The binder covers a surface of Rof, a transcriptional antiterminator from Gammaproteobacteria, where a helix with exposed nonpolar side chains lies beside strands bearing acidic ones.

Target sequence: MSDNPYQPIACGLHESYQYAVMSRTRLNLTWRDDAGQIHQARVLPIDVVTRNKAEYLIVRDPSGEALTVRLDRILGVINLTTGKNLE

Starting minibinder, 90 residues: SVEAQRRFLREAIRFLAPDEPTPLNALIRRVGPGSEEGERLKFLQAYLRGKAEIALATEEPELRERRYRSVAFALAYLAGVIEEAIAVLQ

Predicted complex (target, then binder):
Amino acid sequence: MSDNPYQPIACGLHESYQYAVMSRTRLNLTWRDDAGQIHQARVLPIDVVTRNKAEYLIVRDPSGEALTVRLDRILGVINLTTGKNLE
Amino acid sequence: SVEAQRRFLREAIRFLAPDEPTPLNALIRRVGPGSEEGERLKFLQAYLRGKAEIALATEEPELRERRYRSVAFALAYLAGVIEEAIAVLQ
């Protein structure tokens, strides 16, 4: 596993993350960290931001800790209200 | 055009102003600022105003365009939430 330059995600998926923020939709998020380890957590999406030509999802885990995840490192997202993949 | 986009963002910021006699603030008071509907509207007001201000301040053309489109999408969502809140008052 390597720390690759950010690869933009599809515009429709970006809007789906923003929708989840606005609707306060909880997500089951699966992502890969910089060391290549896979994480999974139930999270509340707080914001979608762009900085340094990369896009990030800011989330809050059940303990209240904020996590920042680069969008192209997300491996899977389940909408916990519908039980379906985020689209 | 860039001029139209900037005008749109300035108008959005005014509509979302938390301390002005706007229609949105009147709606928040009518549903109850502490109610579920009121809290939802206040959250969106603050979130979207922040995004609109960032978009208006963005100088890089491609990034500004993306941020403008994100604000427009989010305002359409807010319009739906406003309609829902009005329906609850009926």
């Amino acid at each position: 596993m390597s720390d690759n330059p950010y690869q933009p995600i599809a515009c429709g998926l970006h809007e789906s993350y923003q929708y989840a923020v606005m609707s306060r939709t909880r997500l089951n998020l699966t992502w890969r960290d910089d060391a290549g380890q896979i994480h999974q957590a139930r999270v509340l999406p707080i914001d979608v931001v762009t900085r340094n030509k990369a896009e990030y999802l800011i989330v809050r885990d059940p303990s209240g800790e904020a996590l920042t995840v680069r969008l192209d490192r997300i491996l899977g997202v389940i909408n916990l209200t519908t039980g379906k993949n985020l689209e | 055009s860039v001029e139209a986009q900037r005008r749109f963002l300035r108008e959005a910021i005014r509509f979302l102003a938390p301390d002005e006699p706007t229609p949105l603030n009147a709606l928040i008071r009518r549903v109850g600022p502490g109610s579920e509907e009121g809290e939802r509207l206040k959250f969106l007001q603050a979130y979207l105003r922040g995004k609109a201000e960032i978009a208006l301040a963005t100088e890089e053309p491609e990034l500004r365009e993306r941020r403008y489109r994100s604000v427009a999408f989010a305002l359409a969502y807010l319009a739906g939430v406003i309609e829902e809140a009005i329906a609850v008052l009926q």

From binder helix 3, F43, L44 and Y47 gather around target M22, while Y47 and K51 engage target D47. From helix 4, F73, A74 and Y77 also meet target M22, S70 hydrogen-bonds to target Q18, and L63 and R67 reach target T50.

All structures and effects on binding are computed rather than measured. Each design is made from and compared with the reference, the best sequence so far, which is initially the starting minibinder.

## Design 1: F43D and F73R

Given F43D and F73R, predicted binding to the target drops. Both phenylalanines rest against target M22, and neither replacement does. Salt bridges form instead, joining binder D43, R73 and R66 to target R24, E15 and E55, respectively. These probably fail to repay the lost nonpolar burial, since charged groups are already well solvated by water.

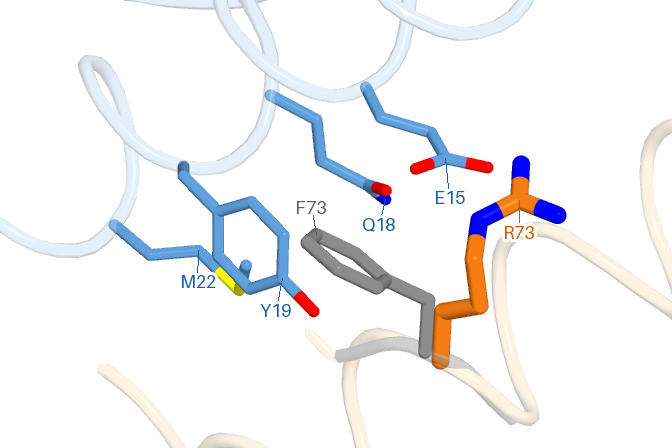
F73R beside target E15, Q18, Y19 and M22, with the old side chain gray, the new one orange and target residues blue. These views use one predicted model apiece and draw its polar contacts as dashes; only those that persist from model to model count as bonds in the text.

## Design 2: E39D and A74H

Judged against the reference, E39D with A74H confers greatly diminished predicted binding. Binder E39, in helix 3, only grazes target R24, whereas the small A74 sits against target M22. The variant cannot be placed reliably on the target. A rigid histidine ring may fit poorly at position 74, though E39D could contribute.

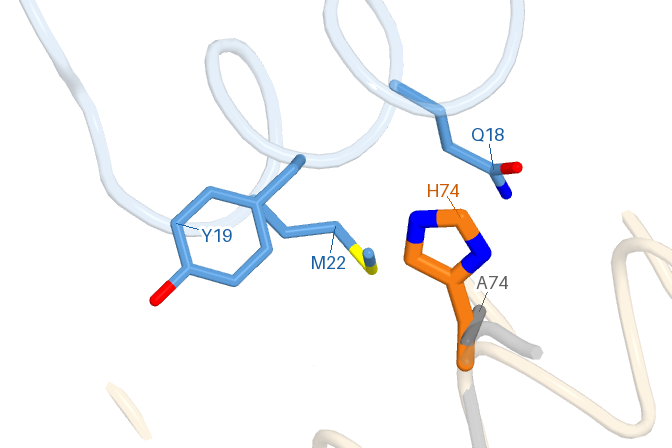
A74H laid onto the reference pose, with target Q18, Y19 and M22.

## Design 3: R66K and A74Q

The R66K and A74Q mutant shows enhanced binding in the prediction. In helix 4, R66 only brushes target T50, but K66 lies against target E55 and forms a salt bridge with it. Q74 keeps the contact with target M22, perhaps because glutamine can bend to fit. Binder Y47 also settles against target D47, while the S70 backbone loses its hydrogen bond to target Q18. Either edit could supply the gain, and both pass into the new reference.

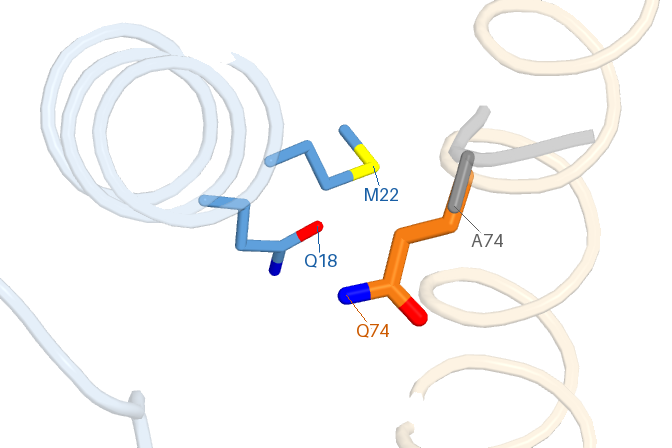
A74Q beside target Q18 and M22.

## Design 4: K51R and F73Y

Following K51R and F73Y, the modelled complex is much less stable. In the reference, K51 pairs with target D47 and hydrogen-bonds to the target V48 backbone, while F73 lies across target E15, Q18 and M22. No dependable pose emerges for the variant. Both edits look conservative, but a broader charged group or an added hydroxyl may not suit these sites.

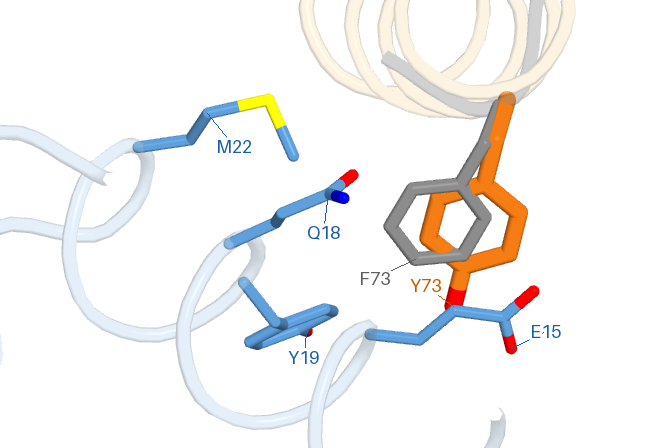
F73Y laid onto the reference pose, with target E15, Q18, Y19 and M22.

## Design 5: F73L and Y77I

With F73L and Y77I, computed binding drops sharply. The original rings cover much of the target helix, with binder Y77 spanning target Y19, M22 and S23. Smaller, branched side chains stay hydrophobic but plausibly cannot replace those broad, flat surfaces. The variant's placement is too uncertain to confirm this.

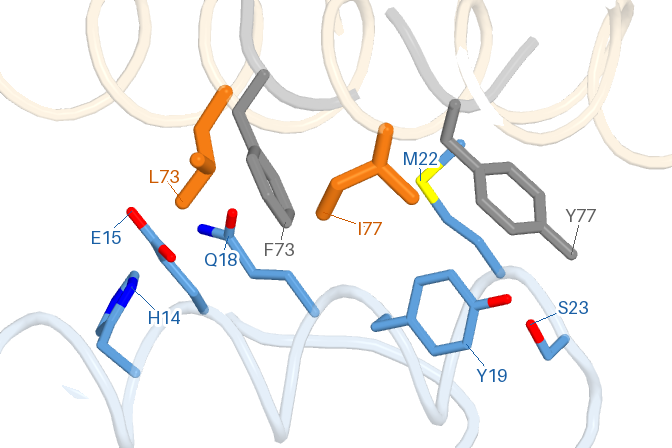
Y77I and F73L beside target H14, E15, Q18, Y19, M22 and S23.

## Design 6: S70T and Y77W

Relative to the reference, S70T with Y77W confers diminished predicted binding. T70 retains a hydroxyl yet loses the serine's hydrogen bond to target Q18, which it now scarcely reaches. W77 still meets target Y19 and M22 but gives up S23. Either loss could explain the decline, and here larger side chains yield no added coverage.

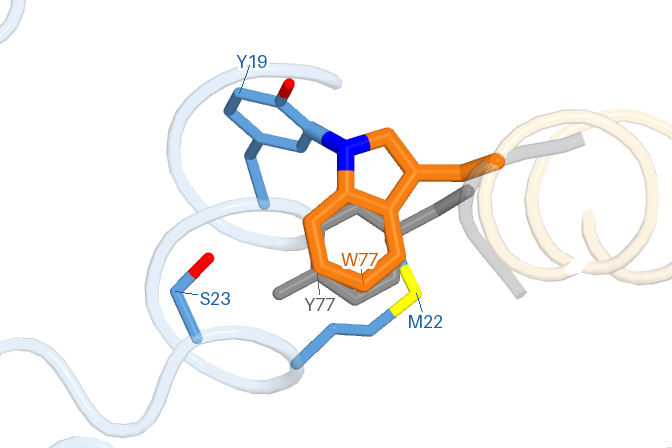
Y77W beside target Y19, M22 and S23.

## Design 7: R40E and L48I

In the R40E and L48I mutant, expected binding is greatly diminished. Both helix 3 positions are peripheral: R40 has no persistent target contact, and L48 only skims target M22. The variant has no trustworthy pose, and the reference contacts do not explain so large a loss.

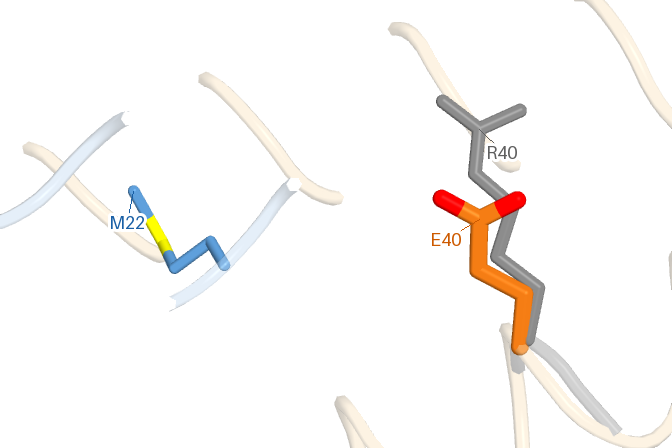
R40E laid onto the reference pose, with target M22.

## Design 8: L44S and Q74H

After L44S and Q74H, the complex is predicted to be far less stable. Both original residues touch target M22, and the variant's binding geometry is unresolved. Serine removes most of the leucine's nonpolar surface, and histidine at position 74 may be as awkward as suspected in design 2.

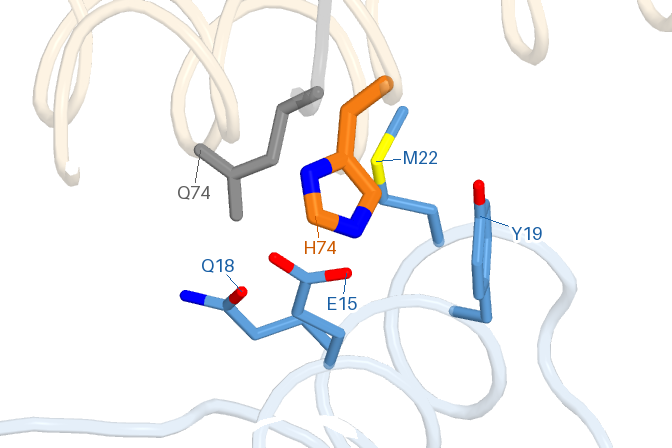
Q74H beside target E15, Q18, Y19 and M22.

## Design 9: L44V and E60A

Predicted binding, given L44V and E60A, falls steeply. The shorter V44 hardly reaches target M22, against which L44 packs. Binder position 60, in a loop, has no lasting target contact before or after. The leucine's reach therefore seems important, although an indirect effect of E60A is not excluded.

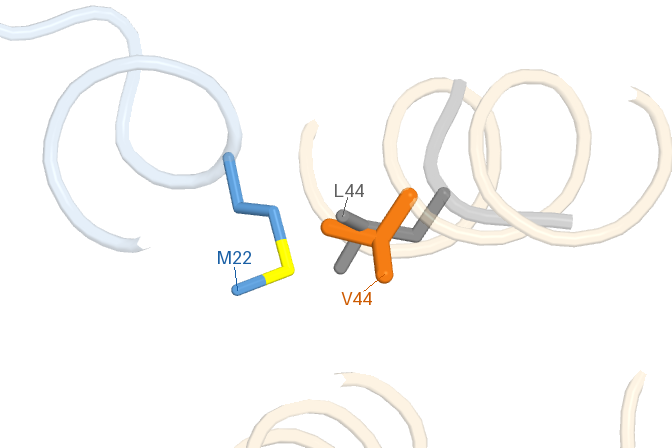
L44V beside target M22.

## Design 10: F73H and Y77W

Compared with the reference, F73H with Y77W confers much weaker computed binding. The rings that cover target M22 and its neighbours become more polar at position 73 and bulkier at 77, and no reliable pose results. Aromaticity alone appears insufficient. Since W77 permits a defined pose in design 6, F73H or the combination probably adds to the damage.

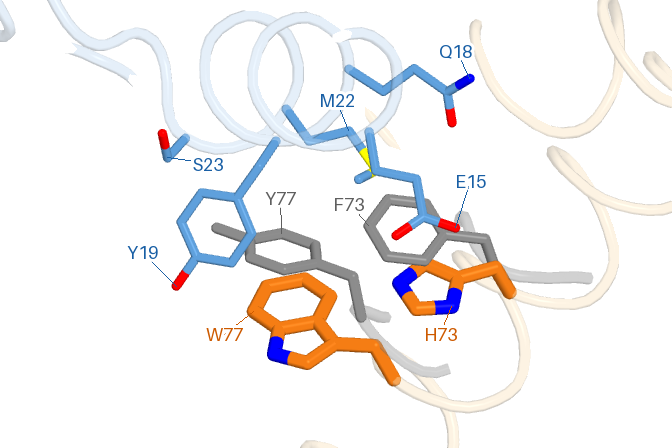
F73H and Y77W laid onto the reference pose, with target E15, Q18, Y19, M22 and S23.

## Design 11: K66N and Q74H

For the K66N and Q74H mutant, modelled binding is strongly diminished. Neutral asparagine cannot reproduce the salt bridge from K66 to target E55, and histidine again replaces a residue touching target M22. Like designs 2 and 8, this one lacks a credible pose. The recurrence implicates binder H74, though it always comes with another edit.

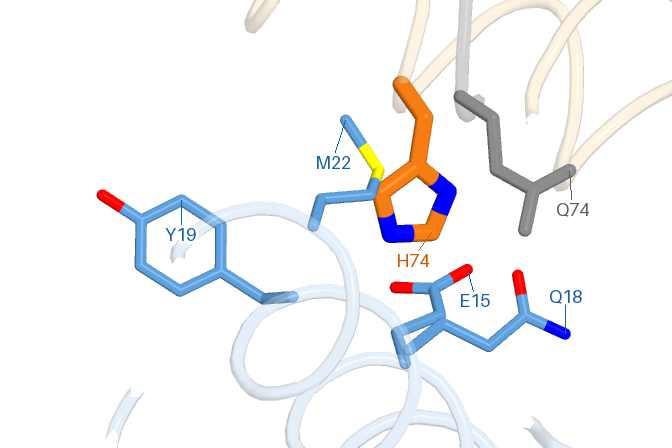
Q74H beside target E15, Q18, Y19 and M22.

## Design 12: E3R and S70N

Following E3R and S70N, the predicted complex is more stable. N70 rests against target Q18 in place of the serine's hydrogen bond, and binder Q74 now hydrogen-bonds to Q18 instead. Amides both donate and accept hydrogen bonds, which suits them to a glutamine partner. This rearrangement is the likelier cause, as position 3 in helix 1 makes no steady target contact, but its charge reversal could act at a distance. Both edits join R66K and A74Q in the new reference.

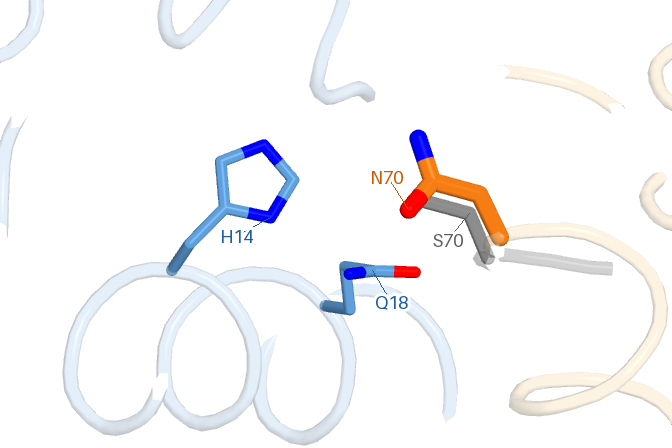
S70N beside target H14 and Q18.

## Design 13: F43E and Y47F

With F43E and Y47F, expected binding drops greatly. Glutamate puts a charge where F43 covers target M22 and R24, and F47 lacks the hydroxyl that bonds to target D47. The variant cannot be positioned with confidence. As in design 1, an acid at position 43 seems a poor match for the methionine.

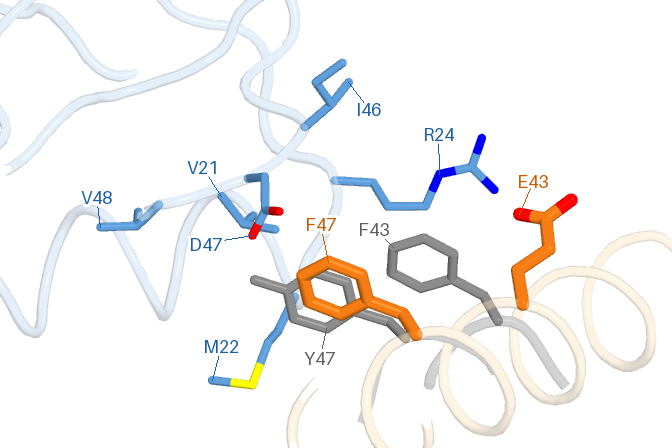
Y47F and F43E laid onto the reference pose, with target V21, M22, R24 and D47 among the residues drawn.

## Design 14: Y47F and L63H

Judged against the reference, Y47F with L63H confers reduced predicted binding. F47 preserves the packing against target V21, M22 and D47 but loses the hydrogen bond to D47. H63 keeps the contact with target T50, adds target R51 and bonds to the target K53 backbone. A decline despite these additions suggests that the tyrosine hydroxyl matters, although H63 may carry its own cost.

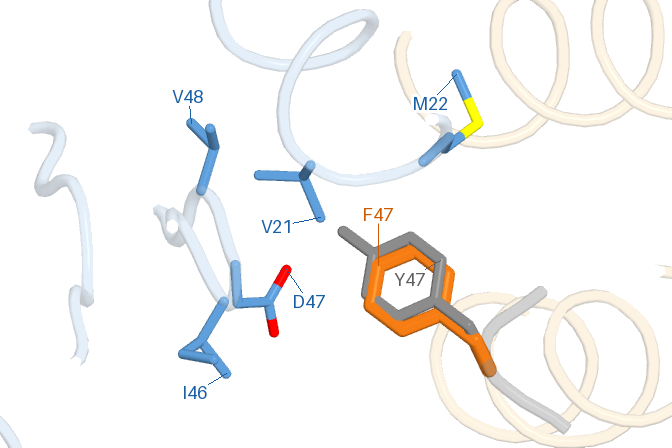
Y47F beside target V21, M22, I46, D47 and V48.

## Design 15: L48R and R67M

The L48R and R67M mutant has greatly diminished computed binding. Methionine cannot donate the side-chain hydrogen bond that R67 offers the target T50 backbone, and R48 brings a charge to a position bordering target M22. Either could be harmful, but without a dependable pose both explanations remain tentative.

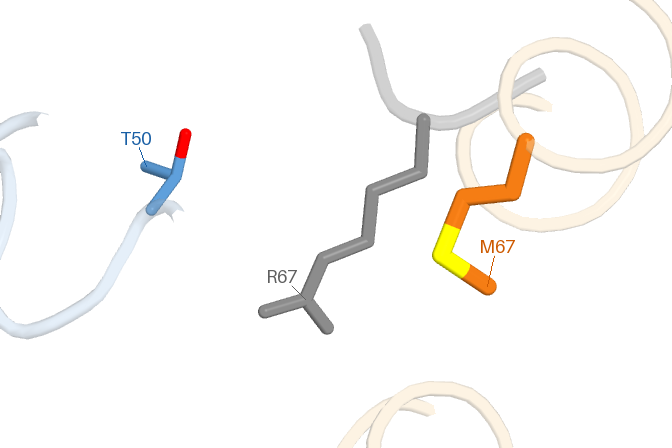
R67M laid onto the reference pose, with target T50.

## Design 16: R40E and L48I

Following R40E and L48I, now applied to the reference carrying R3 and N70, the modelled complex is much less stable. The binder shifts, I48 loses the leucine's faint touch on target M22, and binder Y77 leaves target S23. Position 40 still has no steady partner. Altered helix packing or repulsion from the target's acidic residues might be responsible, but the contacts do not establish a cause.

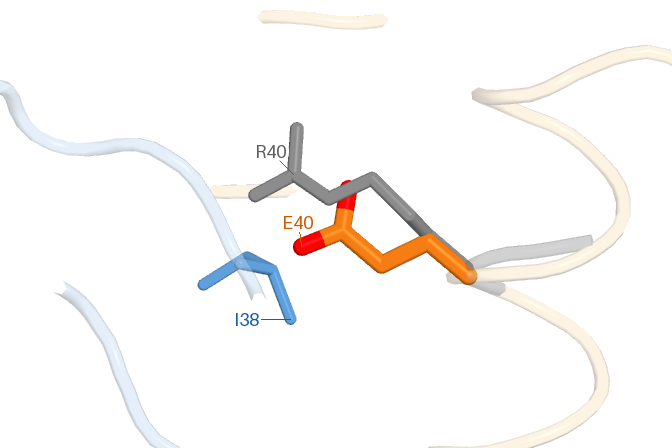
R40E with the reference binder laid onto the new pose, showing target I38.

## Design 17: F73H and Q74G

Given F73H and Q74G, predicted binding falls sharply. H73 hydrogen-bonds to target E15 but gives up the phenylalanine's packing, while G74 loses the bond to target Q18 and barely meets Q18 or M22. Binder Y47 also stops packing against target D47. A new bond from the N70 backbone to target Q18 apparently cannot compensate, and glycine may also weaken helix 4.

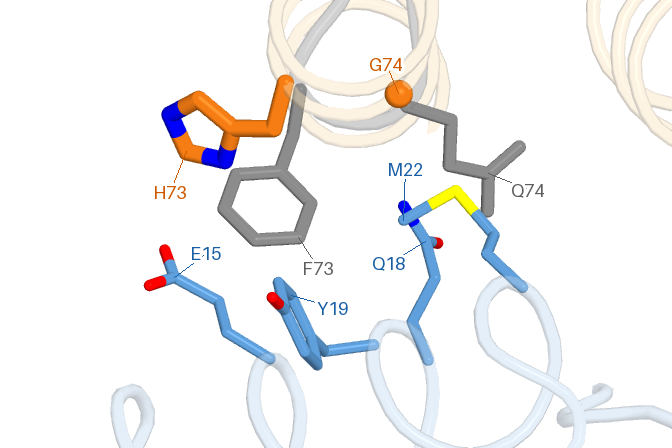
F73H and Q74G beside target E15, Q18, Y19 and M22.

## What the predictions favor

Design 12 is the best overall. It carries E3R, R66K, S70N and A74Q, has a confidently modelled interface, and is predicted to bind far better than the starting minibinder.

Final sequence: SVRAQRRFLREAIRFLAPDEPTPLNALIRRVGPGSEEGERLKFLQAYLRGKAEIALATEEPELREKRYRNVAFQLAYLAGVIEEAIAVLQ

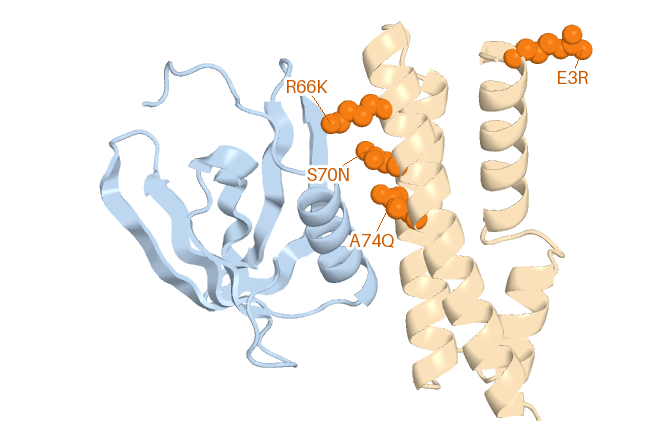
The whole final complex, with the target pale blue, the binder pale orange and side chains that differ from the start as orange spheres.

The predictions favor a largely nonpolar enclosure for target M22, built from binder F43, L44, Y47, F73 and Y77: flat rings of the original size and a leucine long enough to reach. Around it they favor specific polar partners, namely the Y47 hydroxyl and K51 for target D47, K66 for target E55, a donor such as R67 for the target T50 backbone, and the amides N70 and Q74 for target Q18.

They disfavor charged or shortened side chains in the enclosure, other rings at binder positions 73 and 77, histidine or glycine at 74, and new polar bonds bought at the expense of packing. Even peripheral changes, such as R40E with L48I, can be costly. Because every design carries paired edits, these preferences for individual positions remain inferences.